The target is the NIF system FeS cluster assembly NifU C-terminal domain-containing protein.

Target sequence: MSTSEKEATKQKVLNVLEQIRPYLQNDGGDIEFVELTDDMRVNVRLTGACGSCPYSTMTLKNGVEAAVIKAIPEIKSVESV

Starting nanobody, numbered sequentially along the chain: QVQLVESGGGLVQAGDSLRLACAASGITLSLYVMGWFRQAPGKEREYIARILPGNGATYYADSVKGRYTISRDNAKNTAYLQMNSLKPEDTANYYCAADLNFLAGESEEDYNYWGQGTQVTVSS

Modelled complex:
């Protein structure tokens, strides 16, 4: 993937994450973008209450990943680091 | 295989209350955005309410706000719609729906899984 295409994809990912953040902040947590890999995986970091709760981690991976992939079909996964 | 099954519909009088249930199998409903929609004869499907995964923030259409309450029992893998102060215009087939996407909202195309519906008829 070219650098221009990767940067465009990254901007779309950031926009999706910004739409999700209010729901996480309402639960006492947050999400931070870490990187978009060359093979189209998104690494994020969960912070606050969301970062330490196993239920919140599973909910975030499933729901965040679904939202990102629906908006950006070329994304393969969203992982928490 | 995923299945959503609504129950609790029936014939009631105006002013009555009714509680609908949506039992899920094949998914863990607490990981999903779960919504209720309704469809009156000859009309398009109308959004009513949704409950988010996690702590279960709830959202309602203006037409039912204050009269309906959506809830979820994670142990029973079941969602509920408590309907109070029912009016004849609430007569419809009521559907539950679910989707993993946190951003699933008020549009029926946001939801991947659907029940078959339960009929609510409110007589004057």
């Amino acid at each position: 993937m070219s650098t221009s295409e990767k940067e465009a994809t990254k901007q779309k990912v950031l926009n999706v994450l910004e739409q999700i953040r209010p729901y996480l902040q309402n639960d006492g947590g947050d999400i931070e973008f870490v990187e978009l890999t060359d093979d189209m995986r998104v690494n994020v970091r969960l912070t606050g209450a969301c970062g330490s709760c196993p239920y919140s981690t599973m909910t975030l991976k499933n729901g965040v990943e679904a939202a990102v992939i629906k908006a950006i079909p070329e994304i393969k996964s969203v992982e928490s680091v | 295989q995923v299945q959503l099954v609504e129950s609790g519909g029936g014939l009631v009088q105006a002013g009555d209350s009714l509680r609908l249930a949506c039992a899920a199998s094949g998914i863990t409903l607490s990981l999903y955005v779960m919504g209720w929609f309704r469809q009156a004869p000859g009309k398009e499907r109308e959004y009513i309410a949704r409950i988010l995964p996690g702590n279960g923030a709830t959202y309602y259409a203006d037409s039912v706000k204050g009269r309906y309450t959506i809830s979820r029992d994670n142990a029973k893998n079941t969602a509920y719609l408590q309907m109070n102060s029912l009016k004849p215009e609430d007569t419809a087939n009521y559907y539950c729906a679910a989707d993993l996407n946190f951003l699933a909202g008020e549009s029926e195309e946001d939801y991947n899984y659907w029940g078959q519906g339960t009929q609510v008829t409110v007589s004057s």

All structures and outcomes were computed rather than measured, with each effect judged by comparing predicted interfaces.

The first mutant changed the binder's Gly54 to Met in CDR2 and Asn101 to Met in CDR3, and it was predicted to bind worse than the starting design. Gly54 had only grazed the target's Thr59, while Asn101 had rested against the target's Ala66 and Ala67. Alanines offer a shallow surface, so a long methionine may have been hard to accommodate there. The mutant could not be placed reliably, however, and either swap could have been responsible.

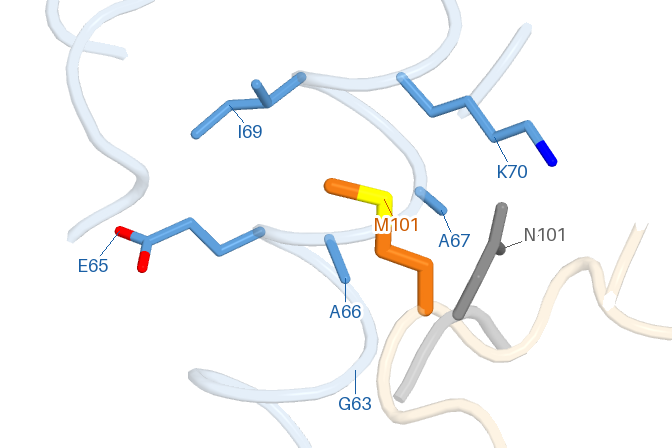
Asn101 to Met, overlaid on the earlier pose near the target's Ala66, Ala67 and Lys70, with the old side chain gray, the new one orange and target residues blue. Each close-up shows one of several predicted models, with close polar atoms joined by dashes; the text follows the consensus of the predictions, so the two can differ.

Swapping Leu31 to Pro in CDR1 and Leu100 to Ile in CDR3 left predicted affinity about the same. Leu31 had packed against the target's Thr59, which proline only brushed. Leu100 had lain against the target's Asn62 and Ala66, whereas isoleucine made glancing contact with Gly63 and Ala66. Both contacts loosened at no clear cost, suggesting that neither leucine was essential. The starting design remained the current lead.

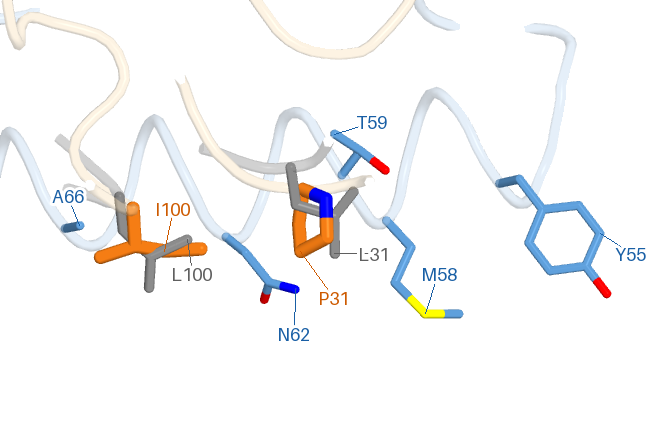
Leu31 to Pro and Leu100 to Ile, with the target's Thr59, Asn62 and Ala66.

A mutant pairing Leu31 to Gly with Asn101 to Arg ranked lower and yielded no dependable pose. Glycine removed the side chain that had met the target's Thr59 and may have made CDR1 more flexible. Arginine put a long, positive side chain where asparagine had met the target's Ala66 and Ala67, close to its Lys70. Crowding and charge repulsion were both plausible, but the two swaps could not be separated.

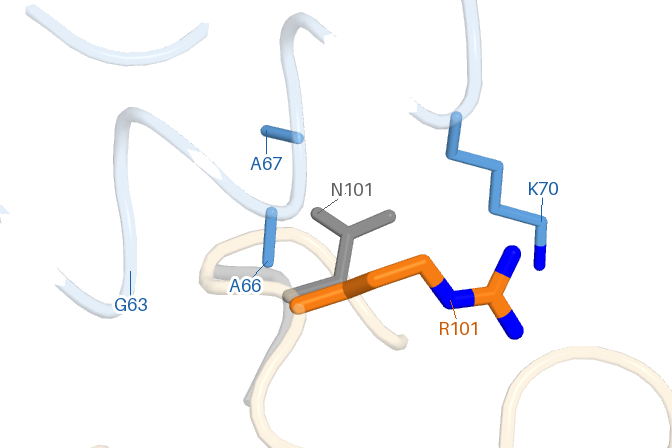
Asn101 to Arg, superimposed on the earlier pose beside the target's Ala66, Ala67 and Lys70.

With Leu29 to Ser in CDR1 and Asn101 to Pro, predicted affinity decreased, and the placement of the binder became uncertain. Leu29 had made no consistent contact with the target, although such a residue can still support its own loop. Proline restricts the backbone and lacks an amide hydrogen, so it may have distorted the stretch of CDR3 facing the target's Ala66 and Ala67.

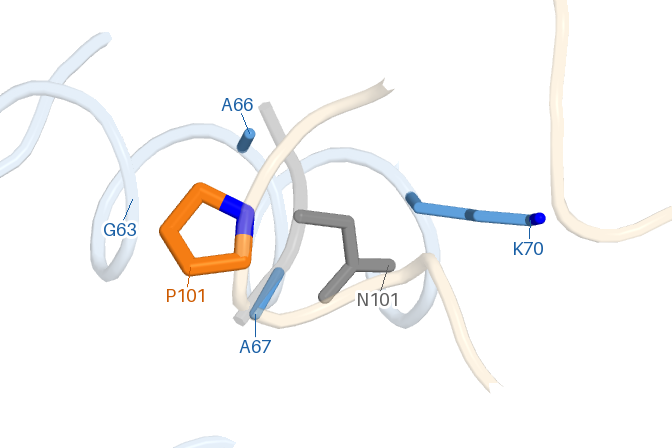
Asn101 to Pro, laid onto the earlier pose near the target's Gly63, Ala66 and Ala67.

Ser30 to Asp in CDR1, together with Asn55 to Ser in CDR2, was expected to reduce affinity. Ser30 had lightly touched the target's Tyr55, and Asn55 had both packed against and hydrogen-bonded to the target's Asp27. Serine can also donate a hydrogen bond, but its shorter reach might have left that carboxylate without a partner. With no trustworthy pose for the mutant, the new negative charge at position 30 could not be ruled out as the cause.

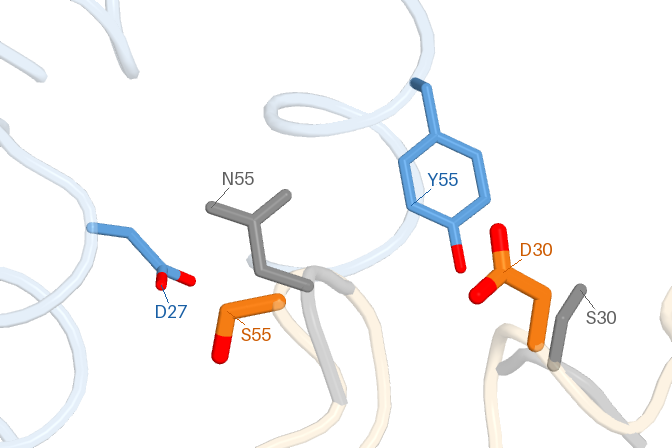
Asn55 to Ser and Ser30 to Asp, overlaid on the earlier pose with the target's Asp27 and Tyr55.

The next mutant combined Leu31 to Thr with Leu103 to Phe in CDR3, and it underperformed in silico. Leu31 had touched the target's Thr59, while Leu103 had nestled among the target's Gln19, Ile20, Tyr23 and Ala67. Phenylalanine is also hydrophobic, but its broad, rigid ring may not have suited a space that fitted leucine. No convincing pose emerged to support that reading.

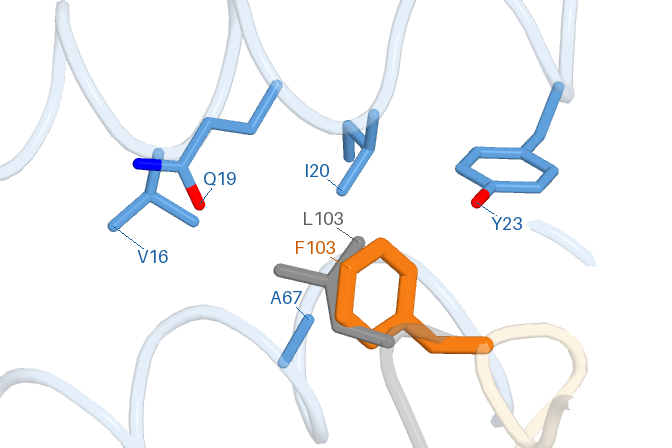
Leu103 to Phe among the target's Val16, Gln19, Ile20, Tyr23 and Ala67.

Changing Ser30 to Trp and Phe102 to Ser in CDR3 gave a mutant that was predicted to bind worse and had no well-defined pose. Phe102 had covered a largely nonpolar patch formed by the target's Ile20, Leu24, Leu60 and Gly63. A small, polar serine would probably have left much of that patch unfilled. Tryptophan also added considerable bulk where Ser30 had just reached the target's Tyr55.

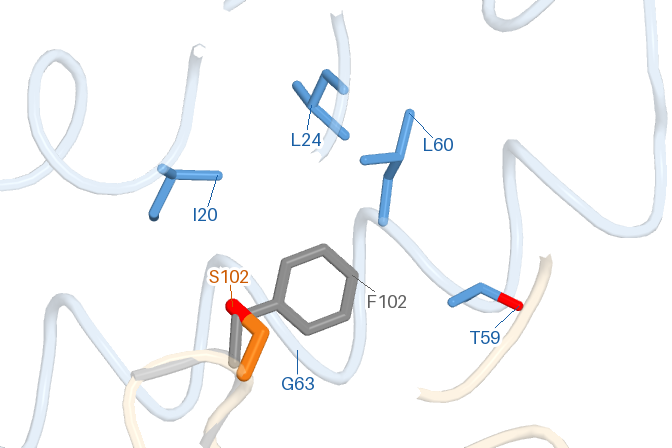
Phe102 to Ser, superimposed on the earlier pose with the target's Ile20, Leu24, Leu60 and Gly63.

Leu31 to Tyr with Leu103 to Phe ranked below the current lead, again without a reliable pose. These swaps introduced rings where one leucine had met the target's Thr59 and the other its Gln19, Ile20, Tyr23 and Ala67. Phe103 had now fared poorly with two different partners, which cast suspicion on it, although position 31 had changed both times.

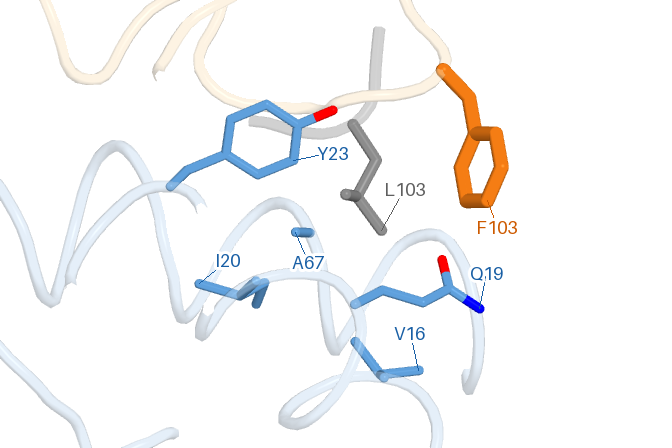
Leu103 to Phe beside the target's Gln19, Ile20, Tyr23 and Ala67.

Predicted affinity increased for the mutant carrying Leu52 to Met in CDR2 and Leu100 to Gln. Methionine packed against the target's Tyr23, as leucine had, and glutamine kept the contacts with the target's Asn62 and Ala66. The unchanged partners did not explain the gain. A flexible, sulfur-containing side chain can sit well on an aromatic ring, and an amide may suit a neighboring asparagine, but neither swap was tested alone. Both were carried forward, and this mutant became the current lead.

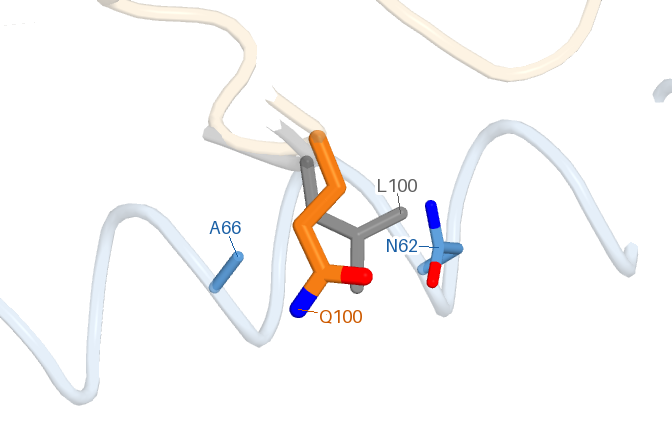
Leu100 to Gln next to the target's Asn62 and Ala66.

On that background, the single swap Phe102 to Leu was expected to enhance affinity. In the current lead, phenylalanine had contacted the target's Ile20, Leu24, Thr59 and Gly63, with a backbone-to-backbone hydrogen bond to Gly63. Leucine packed against the target's Gly63 and Val64 and lacked that bond, so the gain was not a matter of added contacts. A smaller hydrophobic side chain may simply have sat more comfortably against the helix. Leu102 joined the current lead.

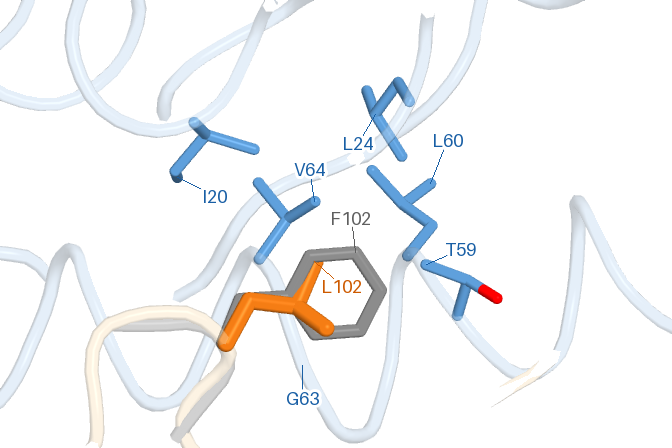
Phe102 to Leu, with the target's Ile20, Leu24, Thr59, Gly63 and Val64.

Leu31 to Ala made no appreciable difference to predicted affinity. In the current lead, Leu31 had leaned on the target's Tyr55, whereas alanine lay against the target's Thr59. Like the earlier proline mutant, this suggested that a large side chain was unnecessary here. The swap was not retained.

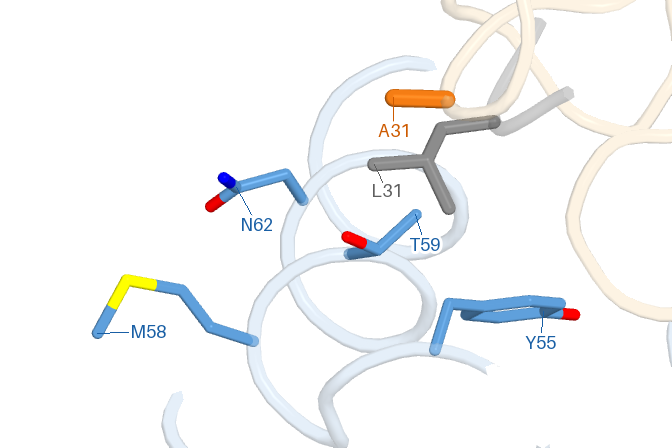
Leu31 to Ala near the target's Tyr55, Met58, Thr59 and Asn62.

A mutant with Gly54 to Ser and Asn101 to Leu was predicted to bind much worse, and its position on the target was unresolved. Gly54 had been skimming the target's Asp27, and Asn101 had still been resting on the target's Ala66 and Ala67. Glycine can adopt backbone angles that strain other residues, so even serine might have disturbed CDR2. Leucine's branched hydrocarbon tip might equally have fitted poorly against the alanines.

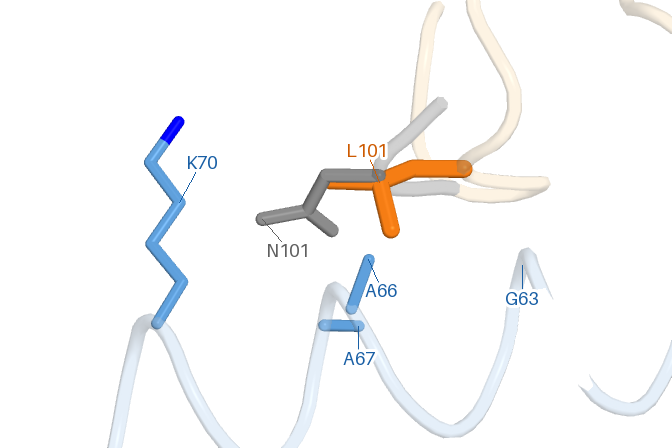
Asn101 to Leu facing the target's Gly63, Ala66, Ala67 and Lys70.

Gly54 to Tyr, made alone, sharply decreased predicted affinity. Where glycine had scarcely reached the target's Asp27, tyrosine packed against both Leu24 and Asp27, and the binder's Asp110 gained a salt bridge to the target's Lys70. However, the target's Tyr23 lost its hydrogen bond from the binder's Arg50 and its packing with Leu103. The ring appeared to have shifted the binder, creating new contacts at the expense of more valuable ones. The current lead kept Gly54.

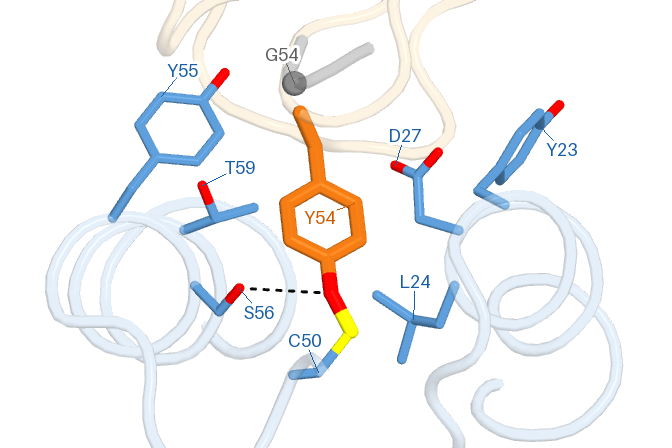
Gly54 to Tyr, with the target's Tyr23, Leu24, Asp27 and Thr59.

Two CDR3 swaps, Leu102 to Ile and Asn112 to Asp, produced a mutant that ranked about level with the current lead. Leucine had touched the target's Gly63 and Val64, while isoleucine packed against Ile20 and Gly63 and restored the backbone hydrogen bond to Gly63. Position 112 had no stable target contact before or after. The target's Asn62 also gained hydrogen bonds with the binder's Gln100 and the backbone of Leu31, plus packing from Leu31. These additions did not translate into a predicted benefit, and the mutant was set aside.

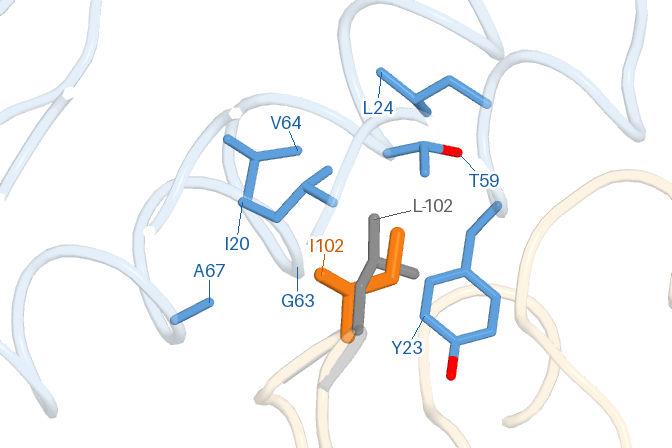
Leu102 to Ile among the target's Ile20, Tyr23, Gly63 and Val64.

Asn101 to Ala combined with Leu102 to Ile outperformed the current lead in silico. Alanine preserved asparagine's contacts with the target's Ala66 and Ala67 using only a methyl group. Isoleucine exchanged leucine's contact with the target's Val64 for Ile20 and Tyr23, kept Gly63, and again formed the backbone hydrogen bond. The target's Lys70 gained a salt bridge with the binder's Asp99 and a backbone hydrogen bond with Asp110.

A smaller residue at 101 may have let CDR3 settle closer to the helix. Because Ile102 had brought no gain alongside Asp112, alanine was a plausible contributor, but it was never isolated. Both swaps entered the current lead.

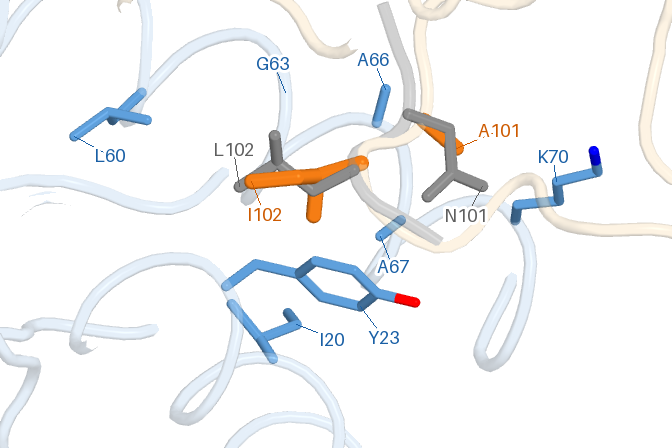
Asn101 to Ala and Leu102 to Ile, with the target's Ile20, Tyr23, Gly63, Ala66, Ala67 and Lys70.

The mutant bearing Ala101 to Pro and Leu103 to Phe ranked far lower and gave no credible pose. It altered both the close fit against the target's Ala66 and Ala67 and the neighboring packing on Gln19, Ile20, Tyr23 and Ala67. Each of these residues had appeared in poorly ranked mutants before, so a constrained backbone, an oversized ring or both may have been at fault. The current lead was unchanged.

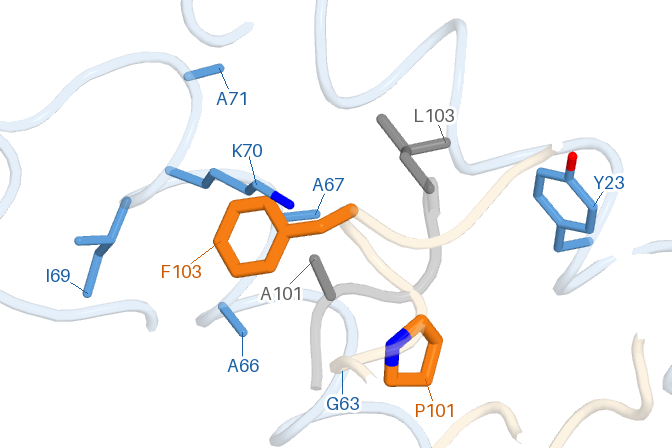
Ala101 to Pro and Leu103 to Phe, overlaid on the earlier pose with the target's Tyr23, Ala66, Ala67 and Lys70.

The best design overall therefore carried Leu52 to Met, Leu100 to Gln, Asn101 to Ala and Phe102 to Ile. It was predicted to bind far better than the starting nanobody, although confidence in its modelled interface was only moderate.

Final sequence: QVQLVESGGGLVQAGDSLRLACAASGITLSLYVMGWFRQAPGKEREYIARIMPGNGATYYADSVKGRYTISRDNAKNTAYLQMNSLKPEDTANYYCAADQAILAGESEEDYNYWGQGTQVTVSS

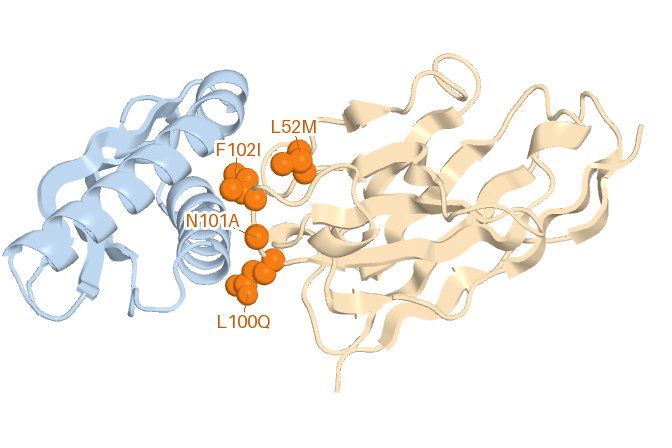
The whole final complex, with the target pale blue, the binder pale orange and the side chains that differ from the start shown as orange spheres.

The predictions favored a compact, hydrophobic stretch of CDR3 lying against the target's helices. This meant a small alanine at binder position 101, facing the target's Ala66 and Ala67, and isoleucine or leucine at 102, over the target's Gly63. Leucine at 103 met the target's Gln19, Ile20, Tyr23 and Ala67. Beside this core, the preferred design placed a polar Gln100 on the target's Ala66, while Asp99 and Asp110 engaged the target's Lys70.

In CDR2, the predictions favored keeping Gly54, with Asn55 against the target's Asp27, and surrounding the target's Tyr23 with Met52, Tyr59 and a hydrogen bond from Arg50. Binder position 31 appeared less demanding and tolerated alanine. The clearest thing to avoid was a bulky ring at 54. Met, Arg, Leu or Pro at 101, Ser at 55 or 102, and Phe at 103 were also disfavored, though only ever in paired swaps. Across the interface, a close fit that preserved the contacts with the target's Tyr23 seemed to matter more than added bulk or extra contacts.